Interviewer: The target is a DUF3006 domain-containing protein from Bacilli.

Target sequence: MKGVLDRFESQQKAVILIEEIQKEWVVPRSILPEGSSKNTWFTIEEQGDTFKIKGIDEKLTKEKAQSSAALLKKLRAKNTGSKFKRKSD

Starting nanobody, numbered sequentially: EVQLVESGGGLVQPGGSLRLSCTTSTSFFRRSTMGWYRQAPGKQRELVASITTGGSTNYADSMKGRFTISRDNARNTVFLEMNNLTTEDTAVYYCNALDYISGGFGFSYWGQGTQVTVSS

The two are predicted to dock like this:
Amino acid sequence: MKGVLDRFESQQKAVILIEEIQKEWVVPRSILPEGSSKNTWFTIEEQGDTFKIKGIDEKLTKEKAQSSAALLKKLRAKNTGSKFKRKSD
Amino acid sequence: EVQLVESGGGLVQPGGSLRLSCTTSTSFFRRSTMGWYRQAPGKQRELVASITTGGSTNYADSMKGRFTISRDNARNTVFLEMNNLTTEDTAVYYCNALDYISGGFGFSYWGQGTQVTVSS
């Protein structure tokens, strides 16, 4: 399954969104693969009650780079129907 | 089962103050970093403030100086004290818990939100 690095937390933590299971997985920043940044996509393996980052999905990261804001907009739009405009990009 | 219950929202005049509360389970609360986020219609959910189990705080730059996050471990409650409110602070405010289970791993959970409306 796939996950995306959504944000960093102040305690050297990162939050990964795993849409397939609708969970926000919290991990130490130290386990993130080298080259990880906000909006990096990972291949994630489910192992019983836990998860493992297999690596960066570089192809998916590049494909999603222009549409990362659109994905977040879709996730937020589940709560309300308000429209949104981008001025630049 | 994890439940976060927000309260204290409502209607307040510009320049006014409001205190939000969020309560959760005992075992869950003591191991969690707690936070407040807000979302106005058509906008992204944004961090307002967070507080670690040890009491270290983090504030979004735009909230710094007006809002204060605190926690009461005896009552499993996190608070957000909001001062000098403006109409731009109108939003649904969400409680968030970062529940650390082991080795720095865990999950993030959200409350249902409480409405804050700043209007004359």

All structures and binding outcomes here are computed predictions, not measurements.

Round 1 makes G103R/F105I/G106D/S108N in the binder's CDR3. What happens?

Designer: Predicted affinity is lower, and no reliable pose emerges. In the starting binder, F105 rests on target W25, V27, P28 and I31, while G106 and S108 make backbone hydrogen bonds to target V26 and E24. That strand-like pairing may be disturbed, but no single mutation can be blamed.

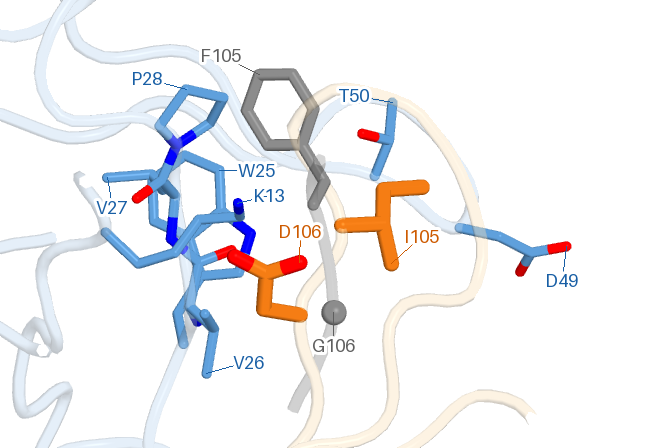
F105I and G106D overlaid on the earlier pose near target W25, V26 and V27, with old side chains gray, new ones orange and target residues blue. Throughout, dashed lines are the polar contacts of just the one model drawn; the description keeps to bonds found in a majority of the models.

Interviewer: Back on the starting design, what about G104W?

Designer: It is expected to reduce affinity sharply. The glycine only grazes target K13 and V26 through P28, and tryptophan leaves the pose uncertain. Its large rings may not fit this loop.

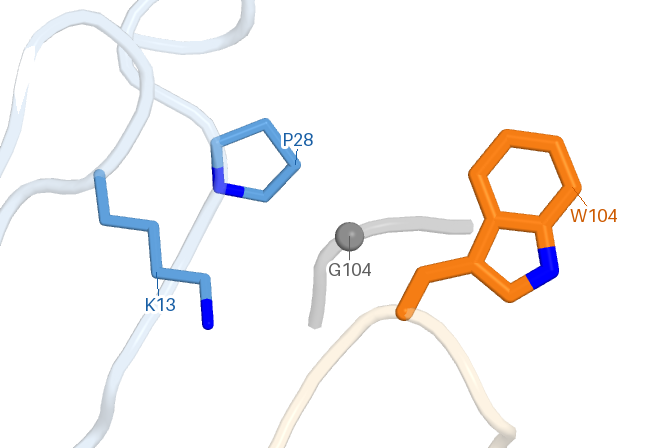
G104W beside target K13 and P28.

Interviewer: And S108P?

Designer: Predicted affinity is far lower, with no dependable pose. The serine hydrogen-bonds to target E24 through both backbone and side chain. Proline lacks a backbone NH and a hydroxyl, so it probably breaks that pairing.

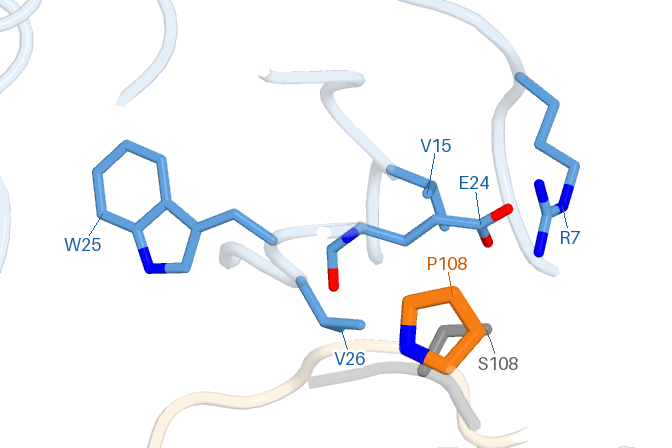
S108P overlaid on the earlier pose near target E24 and V26.

Interviewer: What does S108K do?

Designer: It is predicted to diminish binding greatly. Lysine might seem suited to target E9 and E24, yet no convincing pose forms. Target R7 is also nearby and could oppose a positive charge.

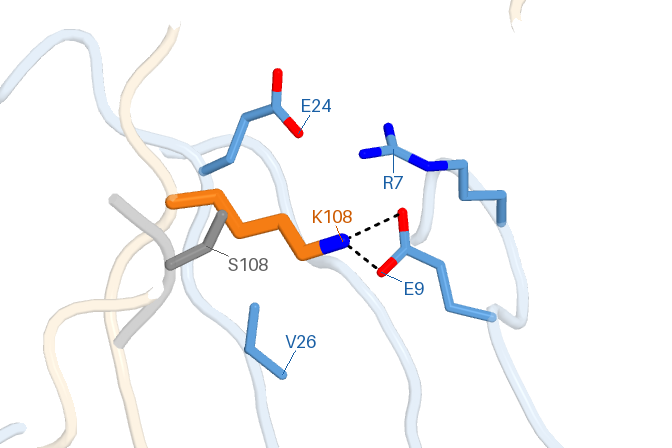
S108K with target R7, E9, E24 and V26.

Interviewer: Round 5 tries I101V/F105I.

Designer: Predicted affinity is much lower, and the binder's placement is unresolved. Its I101 has no stable contact to lose, so suspicion falls on F105I, whose branched side chain may fit poorly against target W25 and V27. The pair doesn't prove that.

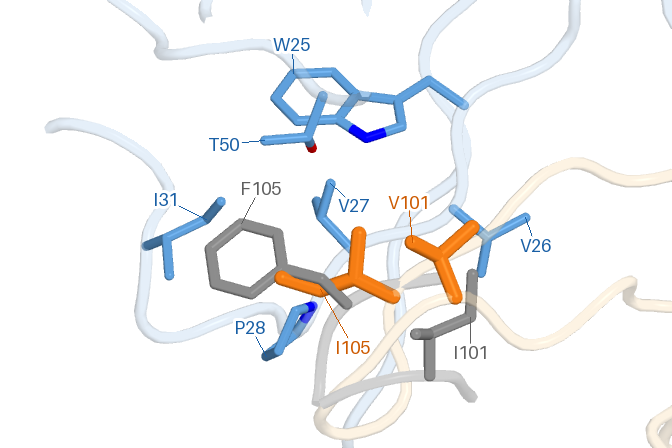
F105I and I101V with target W25, V27, P28 and I31.

Interviewer: How does Y100S fare?

Designer: It is expected to reduce affinity. The tyrosine lies against target K13, and with serine the pose becomes unreliable. The ring may help seat CDR3 in this arrangement.

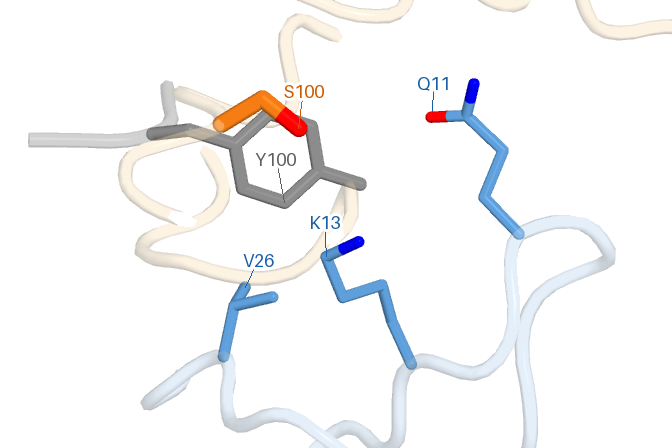
Y100S overlaid on the earlier pose near target Q11, K13 and V26.

Interviewer: And F107D?

Designer: That is predicted to diminish binding severely, leaving no credible pose. The phenylalanine nestles against target K23, W25 and F51. Aspartate presumably cannot cover those aromatic rings, and burying its charge would be costly.

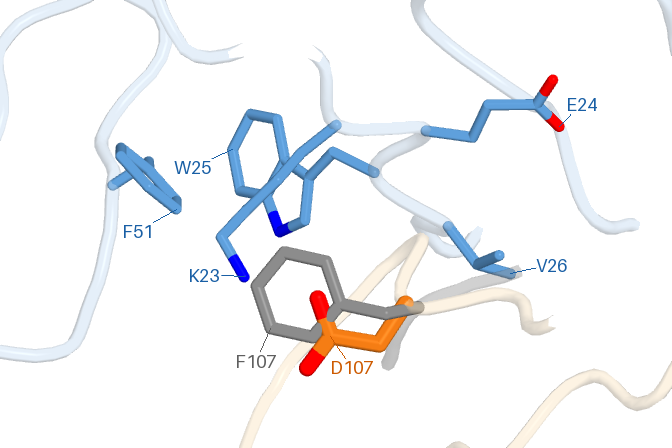
F107D overlaid on the earlier pose near target K23, W25 and F51.

Interviewer: Round 8 is S108Y.

Designer: This is predicted to boost binding and becomes the running best. Tyrosine keeps the backbone bond to target E24, gives up serine's side-chain bond there, and hydrogen-bonds to target E9 while contacting V26. A ring with a polar tip seems suited to this mixed surface.

The pose shifts too. Binder L98 meets target V26 and binder F107 meets target I21, while binder Y100 leaves target K13, so that contact is dispensable here. Binder R45 also approaches the like-charged target R76.

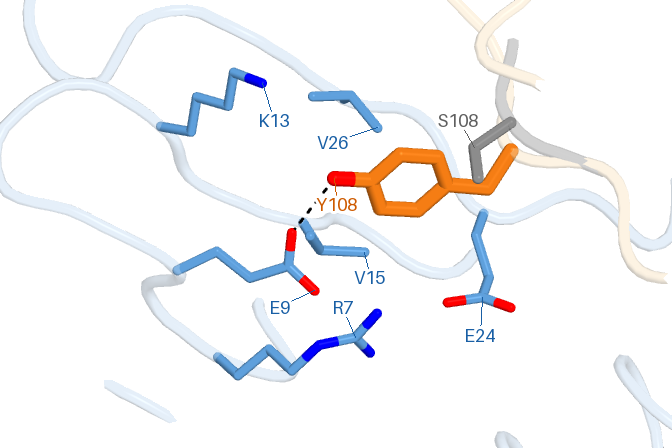
S108Y near target E9, E24 and V26, with the old binder overlaid on the new pose.

Interviewer: From that design, what about Y108D?

Designer: Predicted affinity is far lower, without a trustworthy pose. Aspartate removes the ring and brings negative charge toward target E9 and E24, which probably repel it.

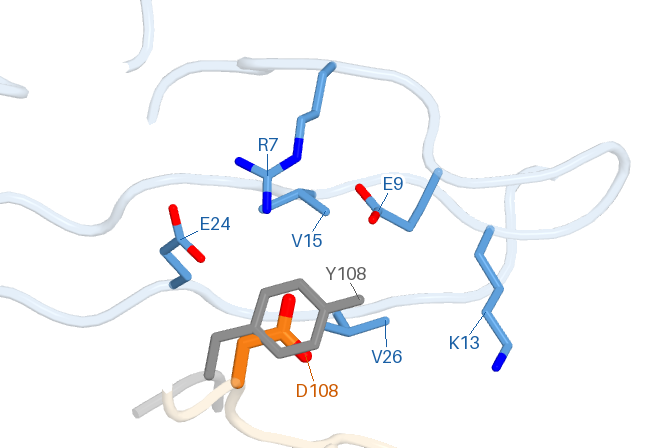
Y108D with target E9, E24 and V26.

Interviewer: Round 10 pairs G104H/F105M.

Designer: The pair is expected to enhance affinity and is carried forward. Histidine settles against target P28, which glycine only brushed, so this position can accept some bulk. Methionine retains target W25 and V27 but releases P28 and I31, and binder Q112 reaches target T80. A flexible hydrophobic chain may suit this patch, though neither mutation can claim the credit alone.

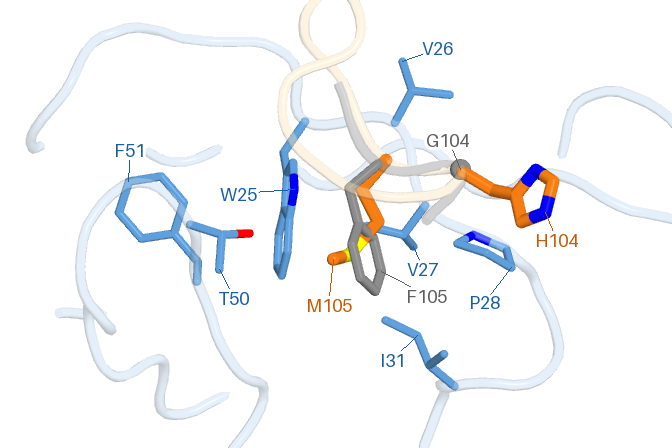
F105M and G104H with target W25, V27, P28 and I31.

Interviewer: What comes of G54R/S56R/H104G/Y108S?

Designer: Together they are predicted to diminish binding markedly. CDR2 positions 54 and 56 make no lasting contact before or after. Binder G104 trades target P28 for a backbone hydrogen bond to K13, and binder S108 keeps only its backbone bond to target E24. The pose moves, parting binder R45 and W110 from target R76. Losing the tyrosine is a plausible cause, though it isn't isolated.

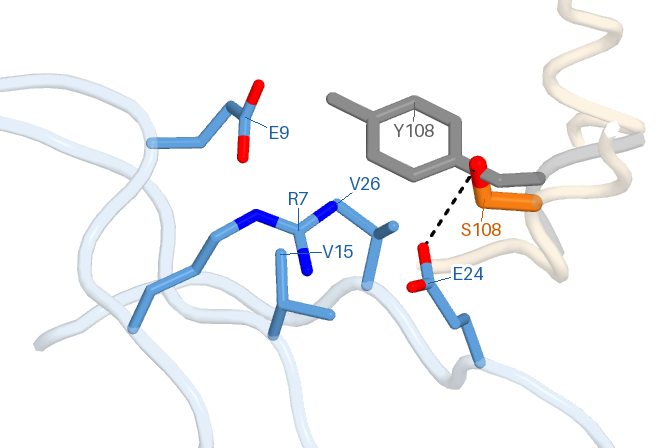
Y108S with target E9, V15, E24 and V26.

Interviewer: Round 12 applies F28I/D99Y/I101V/H104G to the round 10 design.

Designer: Predicted affinity is higher, making this the running best. Binder positions 28, in CDR1, and 99 have no persistent target contact either way, so contacts don't explain their roles. Position 101 moves from target T50 to D49, and G104 just skims target P28.

Binder S102 now hydrogen-bonds to target D49, and binder M105 reaches target T50, while the contacts with target I21 and T80 disappear. The loop's new hold on D49 may explain the gain, and histidine at 104 is evidently not essential.

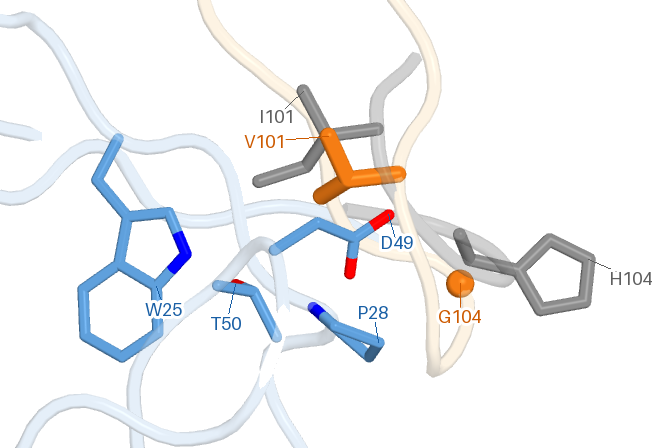
I101V and H104G with target P28, D49 and T50.

Interviewer: Building on that, S102K/Y108D?

Designer: Expect much reduced affinity, with no clear pose. Lysine replaces the serine that bonds to target D49, and aspartate again faces target E9 and E24. Y108D alone already caused a large predicted drop, so we learn little about the lysine.

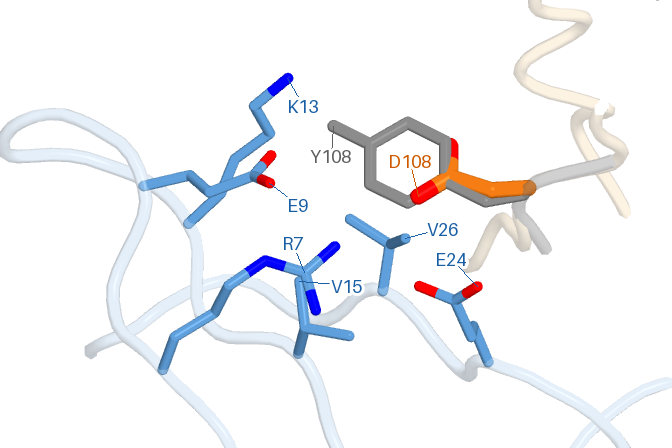
Y108D overlaid on the earlier pose near target E9, E24 and V26.

Interviewer: And S102P/G106L/F107Y/Y109F?

Designer: Predicted affinity is far lower, and the pose is undetermined. Proline cannot reproduce serine's bonding to target D49, and phenylalanine lacks the hydroxyl with which binder Y109 can bond to target K23. Leucine may crowd the backbone pairing with target V26, while tyrosine adds polarity near target F51. Their effects can't be separated.

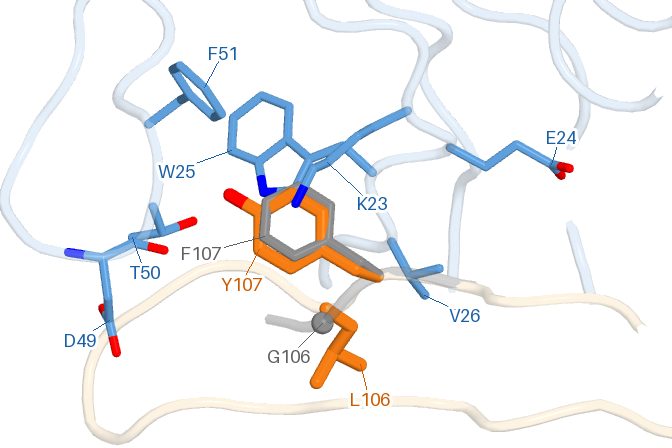
F107Y and G106L overlaid on the earlier pose near target W25, V26 and F51.

Interviewer: What about F107Y by itself?

Designer: It is predicted to diminish binding. Tyrosine keeps target K23 and W25 and bonds to the backbone of D49, but loses F51. Binder S102 also loses its bonds to target D49, although binder Q112 regains target T80. The added hydroxyl seems to displace more useful interactions.

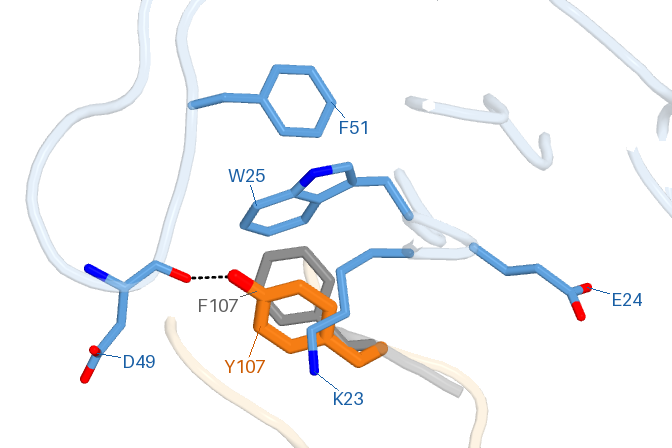
F107Y with target K23, W25, D49 and F51.

Interviewer: Round 16 tries V101T/S102A/G103S/G106K.

Designer: The set is expected to reduce affinity steeply, with no well-defined pose. Threonine makes position 101 more polar beside target D49, alanine removes the neighboring hydroxyl, and serine may stiffen the loop near target P28. Lysine replaces the glycine paired with target V26. Every G106 replacement accompanies lower predicted affinity, but always alongside other mutations.

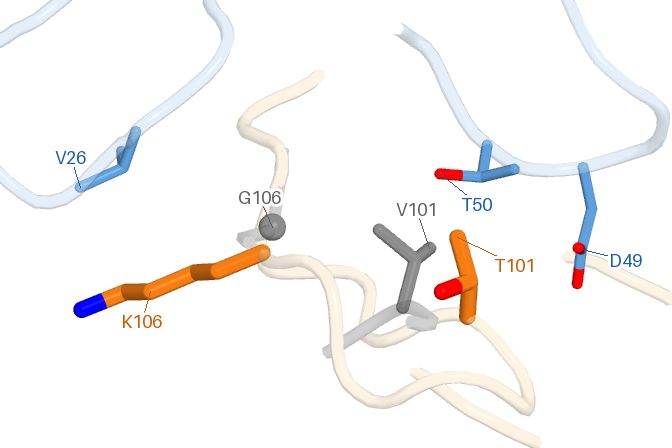
G106K and V101T with target V26, D49 and T50.

Interviewer: Which design is best overall?

Designer: The round 12 design, which differs from the start by F28I/D99Y/I101V/F105M/S108Y. Its predicted affinity is far higher, and its modelled interface is confident.

Final sequence: EVQLVESGGGLVQPGGSLRLSCTTSTSIFRRSTMGWYRQAPGKQRELVASITTGGSTNYADSMKGRFTISRDNARNTVFLEMNNLTTEDTAVYYCNALYYVSGGMGFYYWGQGTQVTVSS

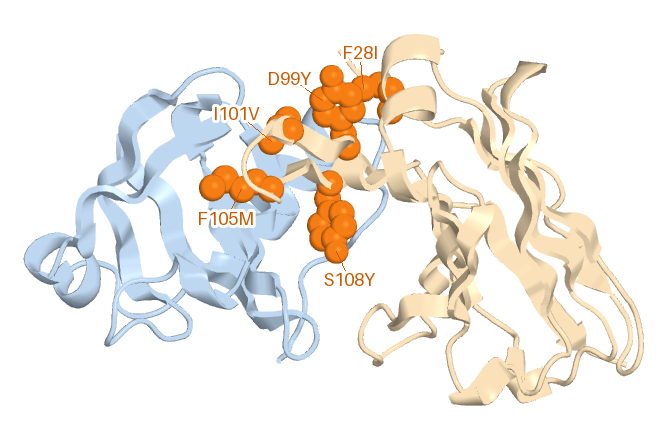
The whole final complex, with the target pale blue, the binder pale orange and side chains that differ from the start as orange spheres.

Interviewer: So what does this target want from a binder?

Designer: The predictions favor a CDR3 that pairs with the target strand at E24 and V26, through the backbones of binder positions 108 and 106. They favor tyrosine at 108, spanning target E9, V15, E24 and V26, and phenylalanine at 107, against target K23, W25 and F51. Position 105 suits methionine or phenylalanine over target W25 and V27, and serine at 102 offers hydrogen bonds to target D49. Binder Y109 and framework W110 add bonds to target K23 and E24.

They disfavor proline, lysine or aspartate at 108, aspartate or tyrosine at 107, and tryptophan at 104. Keeping glycine at 106 and avoiding isoleucine at 105 also look prudent, though that evidence comes only from combined mutations.